# Changes to a nanobody against the flagellar protein FlhE

The surface of FlhE that this nanobody covers is built mostly from loops. It is rich in proline and alanine, which offer small nonpolar contacts, and it is dotted with acidic side chains and one arginine. The target is the flagellar protein FlhE from Halomonadaceae, and the sequence shown may be one domain of it.

Target sequence: MLSWLLRGRLLLSPVLLTGCLLAGLTGNAQATPGSWSSQIPGLMVAMSDRASASQNATPPAAANNVESAQLGRIHWQFQYPPGALLNAWLCHPEQCVALTGMRGTTTALAGFAADAPLHFRFALRPGQRPVRVQGLQMIVNYQ

Starting nanobody sequence: EVQLVESGGGLVQAGGSLRLSCVASGIIPSSRSMAWYRQPPGNERDWVATIRGSTTRYADSVKGRFTVSRDNAKNTLYLQMNSLEPEDTATYYCWDMRRDIWGQGTLVTVSS

Here is the predicted structure of the unmutated complex.
């Protein structure tokens, strides 16, 4: 009588493993808990051998849970006159990533602390005249 | 409004140690990302270390020599600097990342 009941208990363990798979699906489906956006004042870019830094984009007070979150995907854009040649970066306090073009997205800062401010940096290509960069914007997703 | 005040800078010989303090005028939550930066003469501010809760991160140039810590009861952030080199000469700033608030800085000069 007792031996058959004990073996039935072991078969229930595979059913519990199926329940763990459902829990895994809920974990994988968690969306980014928030986002914020910022417009940053334009700046004059006058140097080729040093980058010019924009003002910081700081998470606003309304960005809930940002202090316990990590960066996700960032959408960025800025504008400068046609024919100007610039190098551009998006910077977290710990790391910068190179940007191509005047708009795009990046996940290269994913996993960094989400409560840190972000900024742009720009440098002229050699032989370029000073250029004003304007329309600096970002949309920052965090999880 | 929170204000940050650094202290503990000074002149030290290479190989020496200093401990910098950053005192906040208001309560800083323990989960708040706080940082140390330094500005070498004639250069921009460079990141040195970050603390968020119990997690710390360091620039490669200071790993193993510098330690950031926090005393929440005193609203104070510390930077312990050991094995100082002339290249560590800079004005050191603490930074509340979330509020984007800087201290006034404290000068550290490392002589050879």
């Amino acid at each position: 009588m007792l031996s058959w009941l004990l073996r039935g208990r072991l078969l229930l363990s595979p059913v519990l493993l199926t329940g763990c798979l459902l829990a895994g699906l809920t974990g994988n489906a968690q969306a980014t808990p928030g986002s914020w956006s910022s417009q940053i004042p334009g700046l004059m870019v006058a140097m080729s051998d040093r980058a010019s830094a924009s003002q910081n984009a700081t998470p606003p007070a309304a960005a809930n849970n940002v202090e316990s979150a990590q960066l996700g995907r960032i959408h960025w854009q800025f504008q400068y006159p046609p024919g100007a040649l610039l190098n551009a970066w998006l910077c977290h306090p710990e790391q910068c990533v190179a940007l191509t073009g005047m708009r795009g997205t990046t996940t290269a800062l994913a996993g960094f602390a989400a409560d840190a401010p972000l900024h742009f940096r720009f440098a002229l290509r050699p032989g370029q005249r000073p250029v004003r960069v304007q329309g600096l914007q970002m949309i920052v997703n965090y999880q | 409004e929170v204000q940050l005040v650094e202290s503990g800078g000074g002149l030290v010989q290479a190989g020496g140690s200093l401990r910098l303090s950053c005192v906040a005028s208001g309560i800083i939550p323990s989960s708040r990302s706080m940082a140390w930066y330094r500005q070498p003469p004639g250069n921009e501010r460079d990141w040195v270390a970050t603390i968020r809760g119990s997690t710390t991160r360091y620039a490669d140039s200071v790993k193993g020599r510098f330690t950031v810590s926090r005393d929440n009861a005193k609203n104070t952030l510390y930077l312990q600097m050991n094995s100082l080199e002339p290249e560590d000469t800079a004005t050191y700033y603490c930074w509340d990342m979330r509020r984007d608030i800087w201290g006034q800085g404290t000068l550290v000069t490392v002589s050879s």

Every structure and every change in binding described here is calculated by a computational model; none has been observed in an experiment.

In the modelled starting complex, the binder's CDR1 places R32 in a salt bridge with target E67 and S33 in hydrogen bonds with target D115. In CDR2, R52 bonds to the backbone of target A69, and R57 pairs with target E94. In CDR3, W95 and M97 lie against target P93 and its neighbours P117 and A116, R98 bonds to the backbone of target P59 and P60, and D100 bonds to target N56. From the framework, E44 pairs with target R121 and W47 rests on target E94. Each variant below is compared with the best design so far.

## 1. R52→K

For the R52→K variant, the predicted strength of binding grows, and the change is carried forward. In CDR2, R52 bonds to the backbone of target A69 and rests on A113. K52 keeps the A113 contact, bonds to the backbone of E67 instead, and adds a salt bridge with D115. The new pairing of opposite charges may account for the gain.

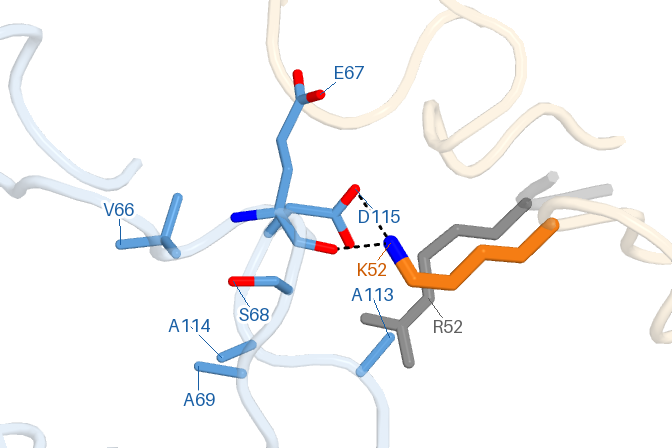
Close-up of R52→K, with the old side chain in gray, the new one in orange and target residues including E67, A69, A113 and D115 in blue. The close-ups each come from a single predicted structure, whose polar contacts are dashed; some don't hold up in repeat predictions, and the text doesn't count them.

## 2. R57→K

R57→K is likely an improvement, according to the prediction, and it joins the best design so far. R57, also in CDR2, packs against target E94 and forms a salt bridge with it. In the new pose K57 only grazes E94, W47 loses its contact there, and Y37 loses a hydrogen bond to the backbone of P93. Elsewhere, binder R98 gains a salt bridge with target E67, which may help, but the contacts at position 57 itself do not explain the gain.

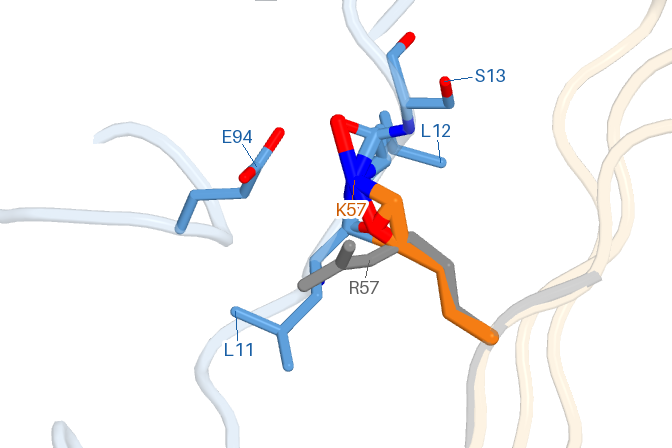
Close-up of R57→K, with the old binder laid onto the new pose and target residues L11, L12, S13 and E94 drawn.

## 3. R32→K

The complex between the target and the R32→K variant is predicted to bind far less tightly than the best design so far, so R32 stays. This CDR1 arginine packs on target E67 and forms a salt bridge with it. For K32 the model settles on no reliable pose, so its contacts cannot be read. Lysine carries the same positive charge, which suggests that charge alone does not meet the need here.

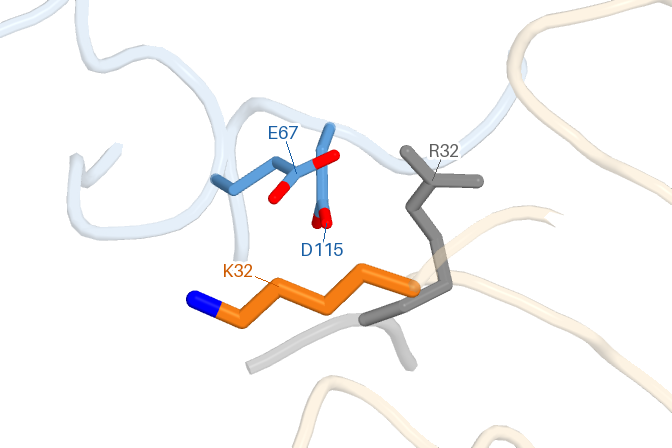
Close-up of R32→K, with target residues E67 and D115 drawn.

## 4. W95→F

For the W95→F variant, the predicted strength of binding shrinks by a large margin, and W95 is kept. In CDR3, W95 packs on target P93 and P117, whereas the smaller F95 reaches only P117. W47 regains contact with target E94, but the backbone hydrogen bond from S33 to D115 disappears. Losing the nonpolar contact with P93 may contribute to the drop.

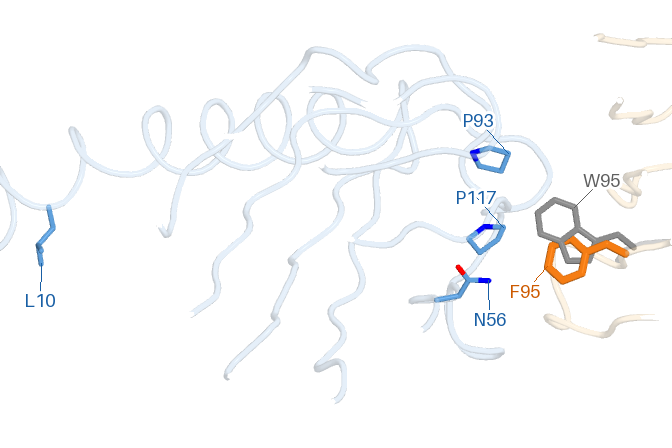
Close-up of W95→F, with target residues L10, N56, P93 and P117 drawn.

## 5. R98→A

R98→A is likely a severe setback, by the model's estimate, and it is not carried forward. R98, in CDR3, packs on target P59 and V66, bonds to the backbone of P60 and A63, and forms a salt bridge with E67. The A98 variant yields no pose that can be trusted. Alanine is small and uncharged, so it can supply neither the salt bridge nor the side-chain hydrogen bonds, a plausible reason for the loss.

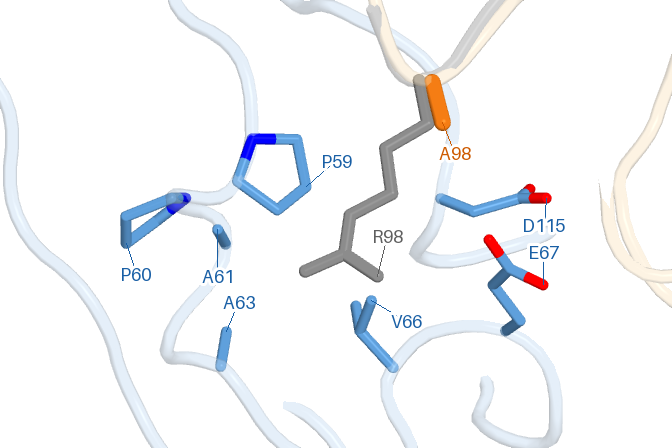
Close-up of R98→A, with the variant laid onto the earlier design's pose and target residues P59, P60, A61, A63, V66, E67 and D115 drawn.

## 6. M97→E

The complex between the target and the M97→E variant is predicted to bind far less tightly than the best design so far, and M97 remains. This CDR3 methionine rests on target A116. With E97 the predicted placement is too uncertain to interpret. A negatively charged side chain is probably a poor substitute for a nonpolar one beside alanine.

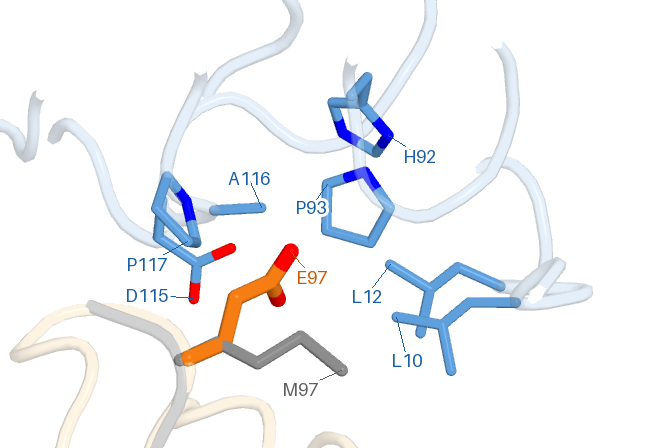
Close-up of M97→E, with the variant laid onto the earlier design's pose and target residues including P93, D115, A116 and P117 drawn.

## 7. M97→W

For the M97→W variant, the predicted strength of binding grows by a large margin, and W97 becomes part of the best design so far. M97 touches only A116 of the target; W97 packs on P93, D115, A116 and P117. The pose also shifts. D46 gains a salt bridge with target R121, and W47 gains contacts with P93 and E94, while S31 loses its bond to E67, S33 its backbone bond to D115, and W95 its contact with P93. The broad aromatic side chain likely suits this proline-rich patch, though the shift may share the credit.

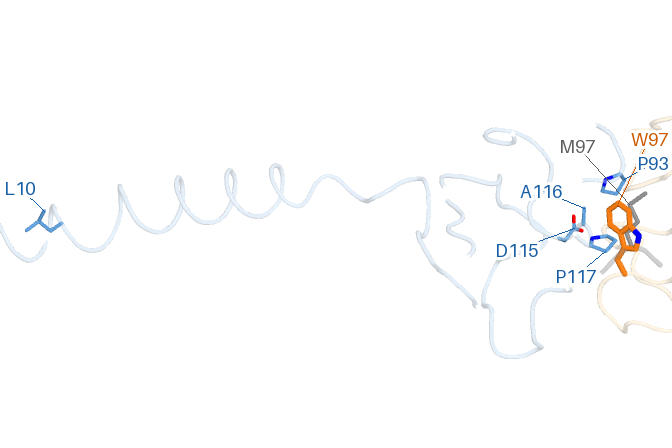
Close-up of M97→W, with target residues L10, P93, D115, A116 and P117 drawn.

## 8. W97→N

W97→N is likely a severe setback in the model's view, and W97 stays. The tryptophan's contacts with target P93, D115, A116 and P117 have no readable counterpart, because the N97 variant gives no dependable pose. Asparagine is small and polar, so it probably cannot cover the same nonpolar surface.

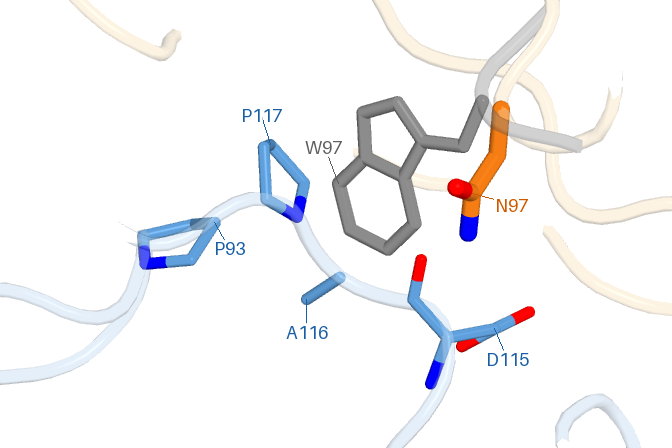
Close-up of W97→N, with the variant laid onto the earlier design's pose and target residues P93, D115, A116 and P117 drawn.

## 9. R98→S

The complex between the target and the R98→S variant is predicted to bind far less tightly than the best design so far, and R98 is retained. R98 now bonds to the backbone of target P59, P60, A61 and A63 and packs on A61, V66 and E67. S98 makes only slight contact with T58 and D115. The pose shifts: Y37, E44 and T50 gain polar contacts with P93, R121 and E94 respectively, while D46 loses its salt bridge with R121 and W95 its contacts with N56 and T58. Serine is polar but short, which may leave most of the arginine's contacts unfilled.

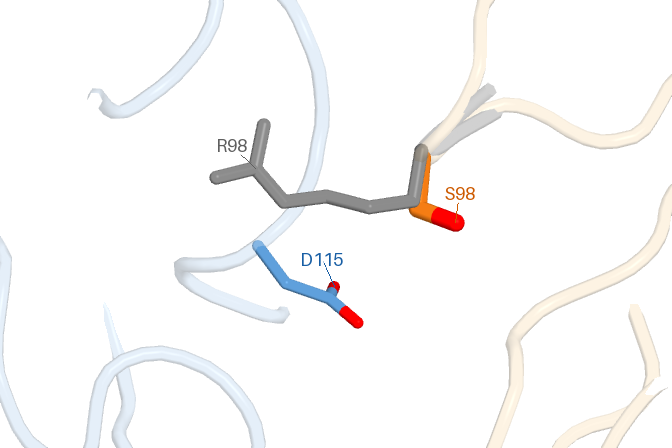
Close-up of R98→S, with the old binder laid onto the new pose and target residue D115 drawn.

## 10. S31→K

For the S31→K variant, the predicted strength of binding persists, about level with the best design so far, which is left unchanged. S31, in CDR1, lies at the edge of target E67, and K31 does the same. R32 gains some packing on E67. Although lysine and glutamate carry opposite charges, no salt bridge forms between them in the model, which fits the flat result.

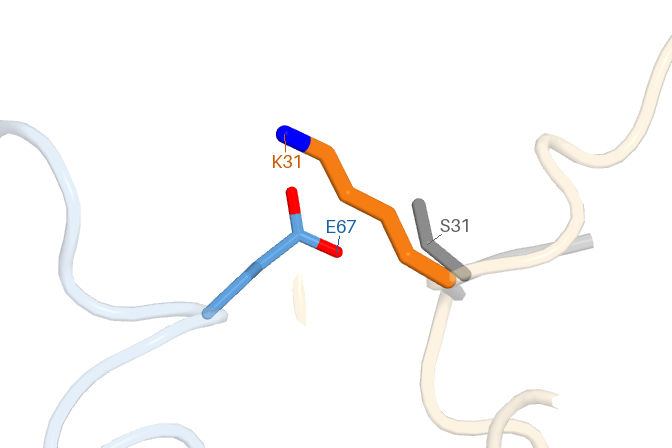
Close-up of S31→K, with target residue E67 drawn.

## 11. W95→M

W95→M is likely an improvement, as predicted, and M95 is carried forward. W95 packs on target N56, T58 and P117; M95 keeps only P117. Elsewhere, E44 packs on target S52, R45 forms a backbone hydrogen bond to R121, and D100 packs on T58. These gains may offset the lost contacts. The P93 contact that F95 gave up is no longer at stake, since W97 now covers that proline.

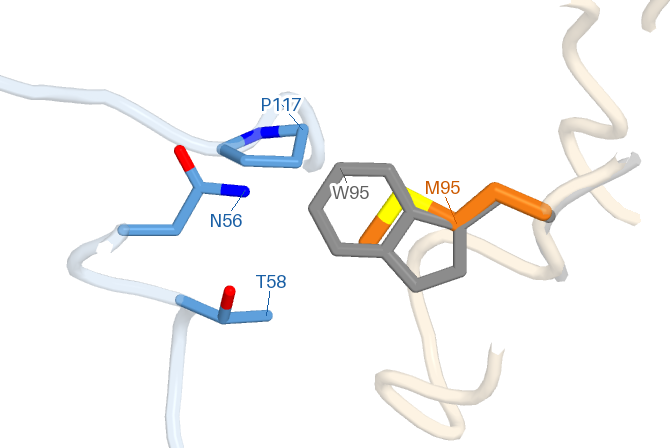
Close-up of W95→M, with target residues N56, T58 and P117 drawn.

## 12. R98→P

The complex between the target and the R98→P variant is predicted to bind far less tightly than the best design so far, and R98 stays. The arginine's four backbone partners, P59, P60, A61 and A63, lose their hydrogen bonds, and P98 only brushes target T58, P59 and D115. D100 gains a bond to N56, while E44 loses its contact with S52. Proline's side chain cannot form hydrogen bonds, which likely matters here.

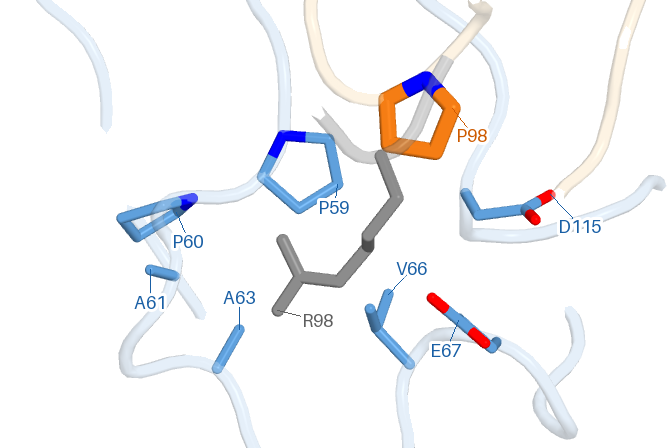
Close-up of R98→P, with target residues P59, P60, A61, A63, V66, E67 and D115 drawn.

## 13. R98→Y

For the R98→Y variant, the predicted strength of binding shrinks greatly, and the change is dropped. Y98 retains packing on target V66 and E67 but keeps just one backbone hydrogen bond, to A61. E44 gains a salt bridge with target R121 and loses its contacts with S52 and A53. Tyrosine is large and can hydrogen-bond, but it lacks arginine's positive charge and most of its bonds, a likely handicap.

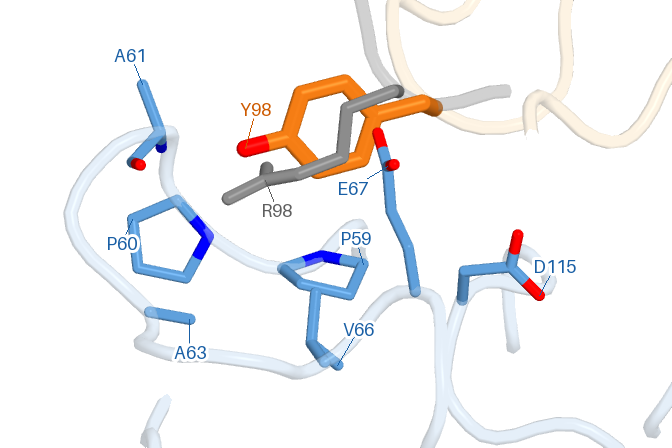
Close-up of R98→Y, with target residues P59, P60, A61, A63, V66, E67 and D115 drawn.

## 14. D100→I

D100→I is likely a severe setback, the model suggests, and D100 is kept. Both the aspartate and the isoleucine pack on target T58, and W97 even gains a backbone hydrogen bond to T58. The visible contacts therefore do not explain the loss.

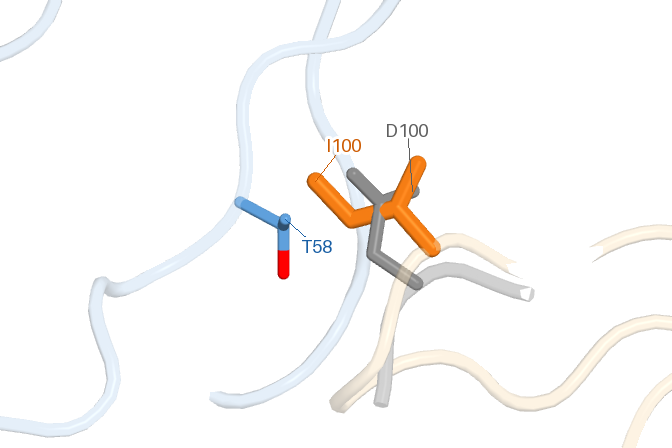
Close-up of D100→I, with target residue T58 drawn.

## 15. R98→F

The complex between the target and the R98→F variant is predicted to bind far less tightly than the best design so far, so R98 remains. F98 packs on target P59, A61 and V66 but makes none of the arginine's backbone hydrogen bonds. E44 again exchanges its contacts with S52 and A53 for a salt bridge with R121. Nonpolar bulk alone apparently cannot replace a side chain that is both charged and rich in hydrogen bonds.

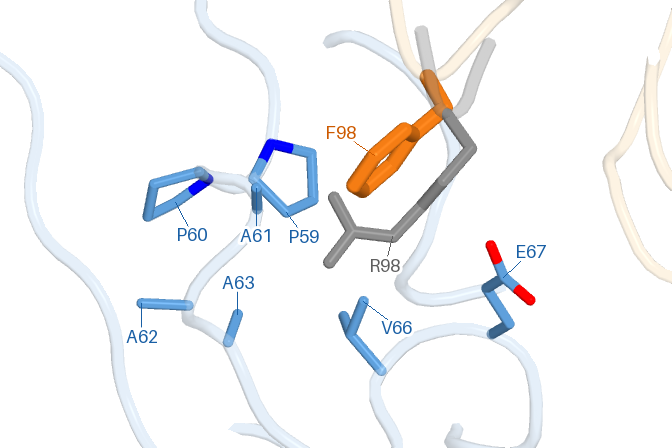
Close-up of R98→F, with target residues P59, P60, A61, A62, A63, V66 and E67 drawn.

## 16. K57→N

For the K57→N variant, the predicted strength of binding shrinks, and K57 is kept. In the current pose K57 both packs on target E94 and forms a salt bridge with it. N57 keeps the packing but, being uncharged, cannot form the salt bridge, which probably explains the loss.

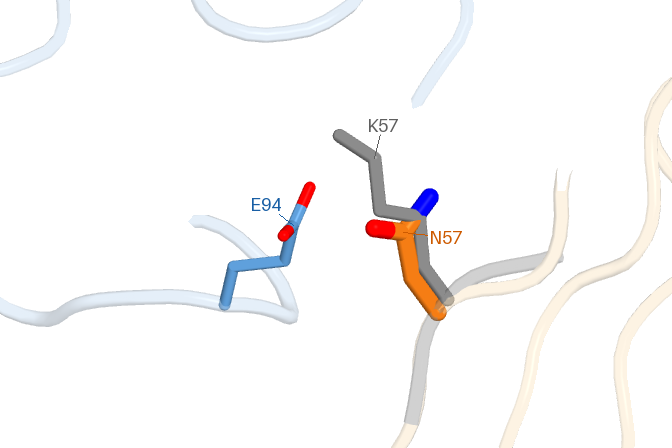
Close-up of K57→N, with target residue E94 drawn.

## The overall best design

The best design overall carries R52→K, R57→K, M97→W and W95→M, and it is predicted to bind far more tightly than the start.

Final nanobody sequence: EVQLVESGGGLVQAGGSLRLSCVASGIIPSSRSMAWYRQPPGNERDWVATIKGSTTKYADSVKGRFTVSRDNAKNTLYLQMNSLEPEDTATYYCMDWRRDIWGQGTLVTVSS

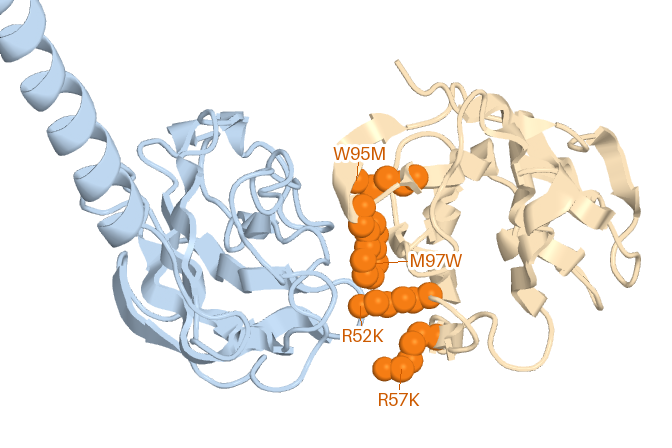
The whole final complex, with the target in pale blue, the binder in pale orange and the side chains that differ from the start as orange spheres.

## What this target wants from a binder

The predictions favor a CDR3 that does two jobs. Position 97 wants a broad aromatic side chain against P93, D115, A116 and P117 of the target; tryptophan does far better than methionine, while glutamate and asparagine fail badly. Position 98 wants arginine, which reaches the backbone of the loop from P59 to A63. Alanine, serine, proline, tyrosine and phenylalanine all cost a great deal, so neither size, polarity nor aromaticity alone is enough.

Around these, positive charge suits the target's acidic residues. Arginine at 32 faces E67, and even lysine is a poor replacement. Lysine is favored at 52, near D115, and at 57, near E94, although the reason it beats arginine at 57 is unclear. Position 95 depends on context: phenylalanine hurts before W97 is present, and methionine helps afterward. Aspartate at 100 is better left alone than changed to isoleucine, for reasons the contacts do not show, and position 31 appears tolerant of lysine. S33 and the framework residues E44, R45, D46 and W47 also touch the target, but none was varied, so their importance remains open.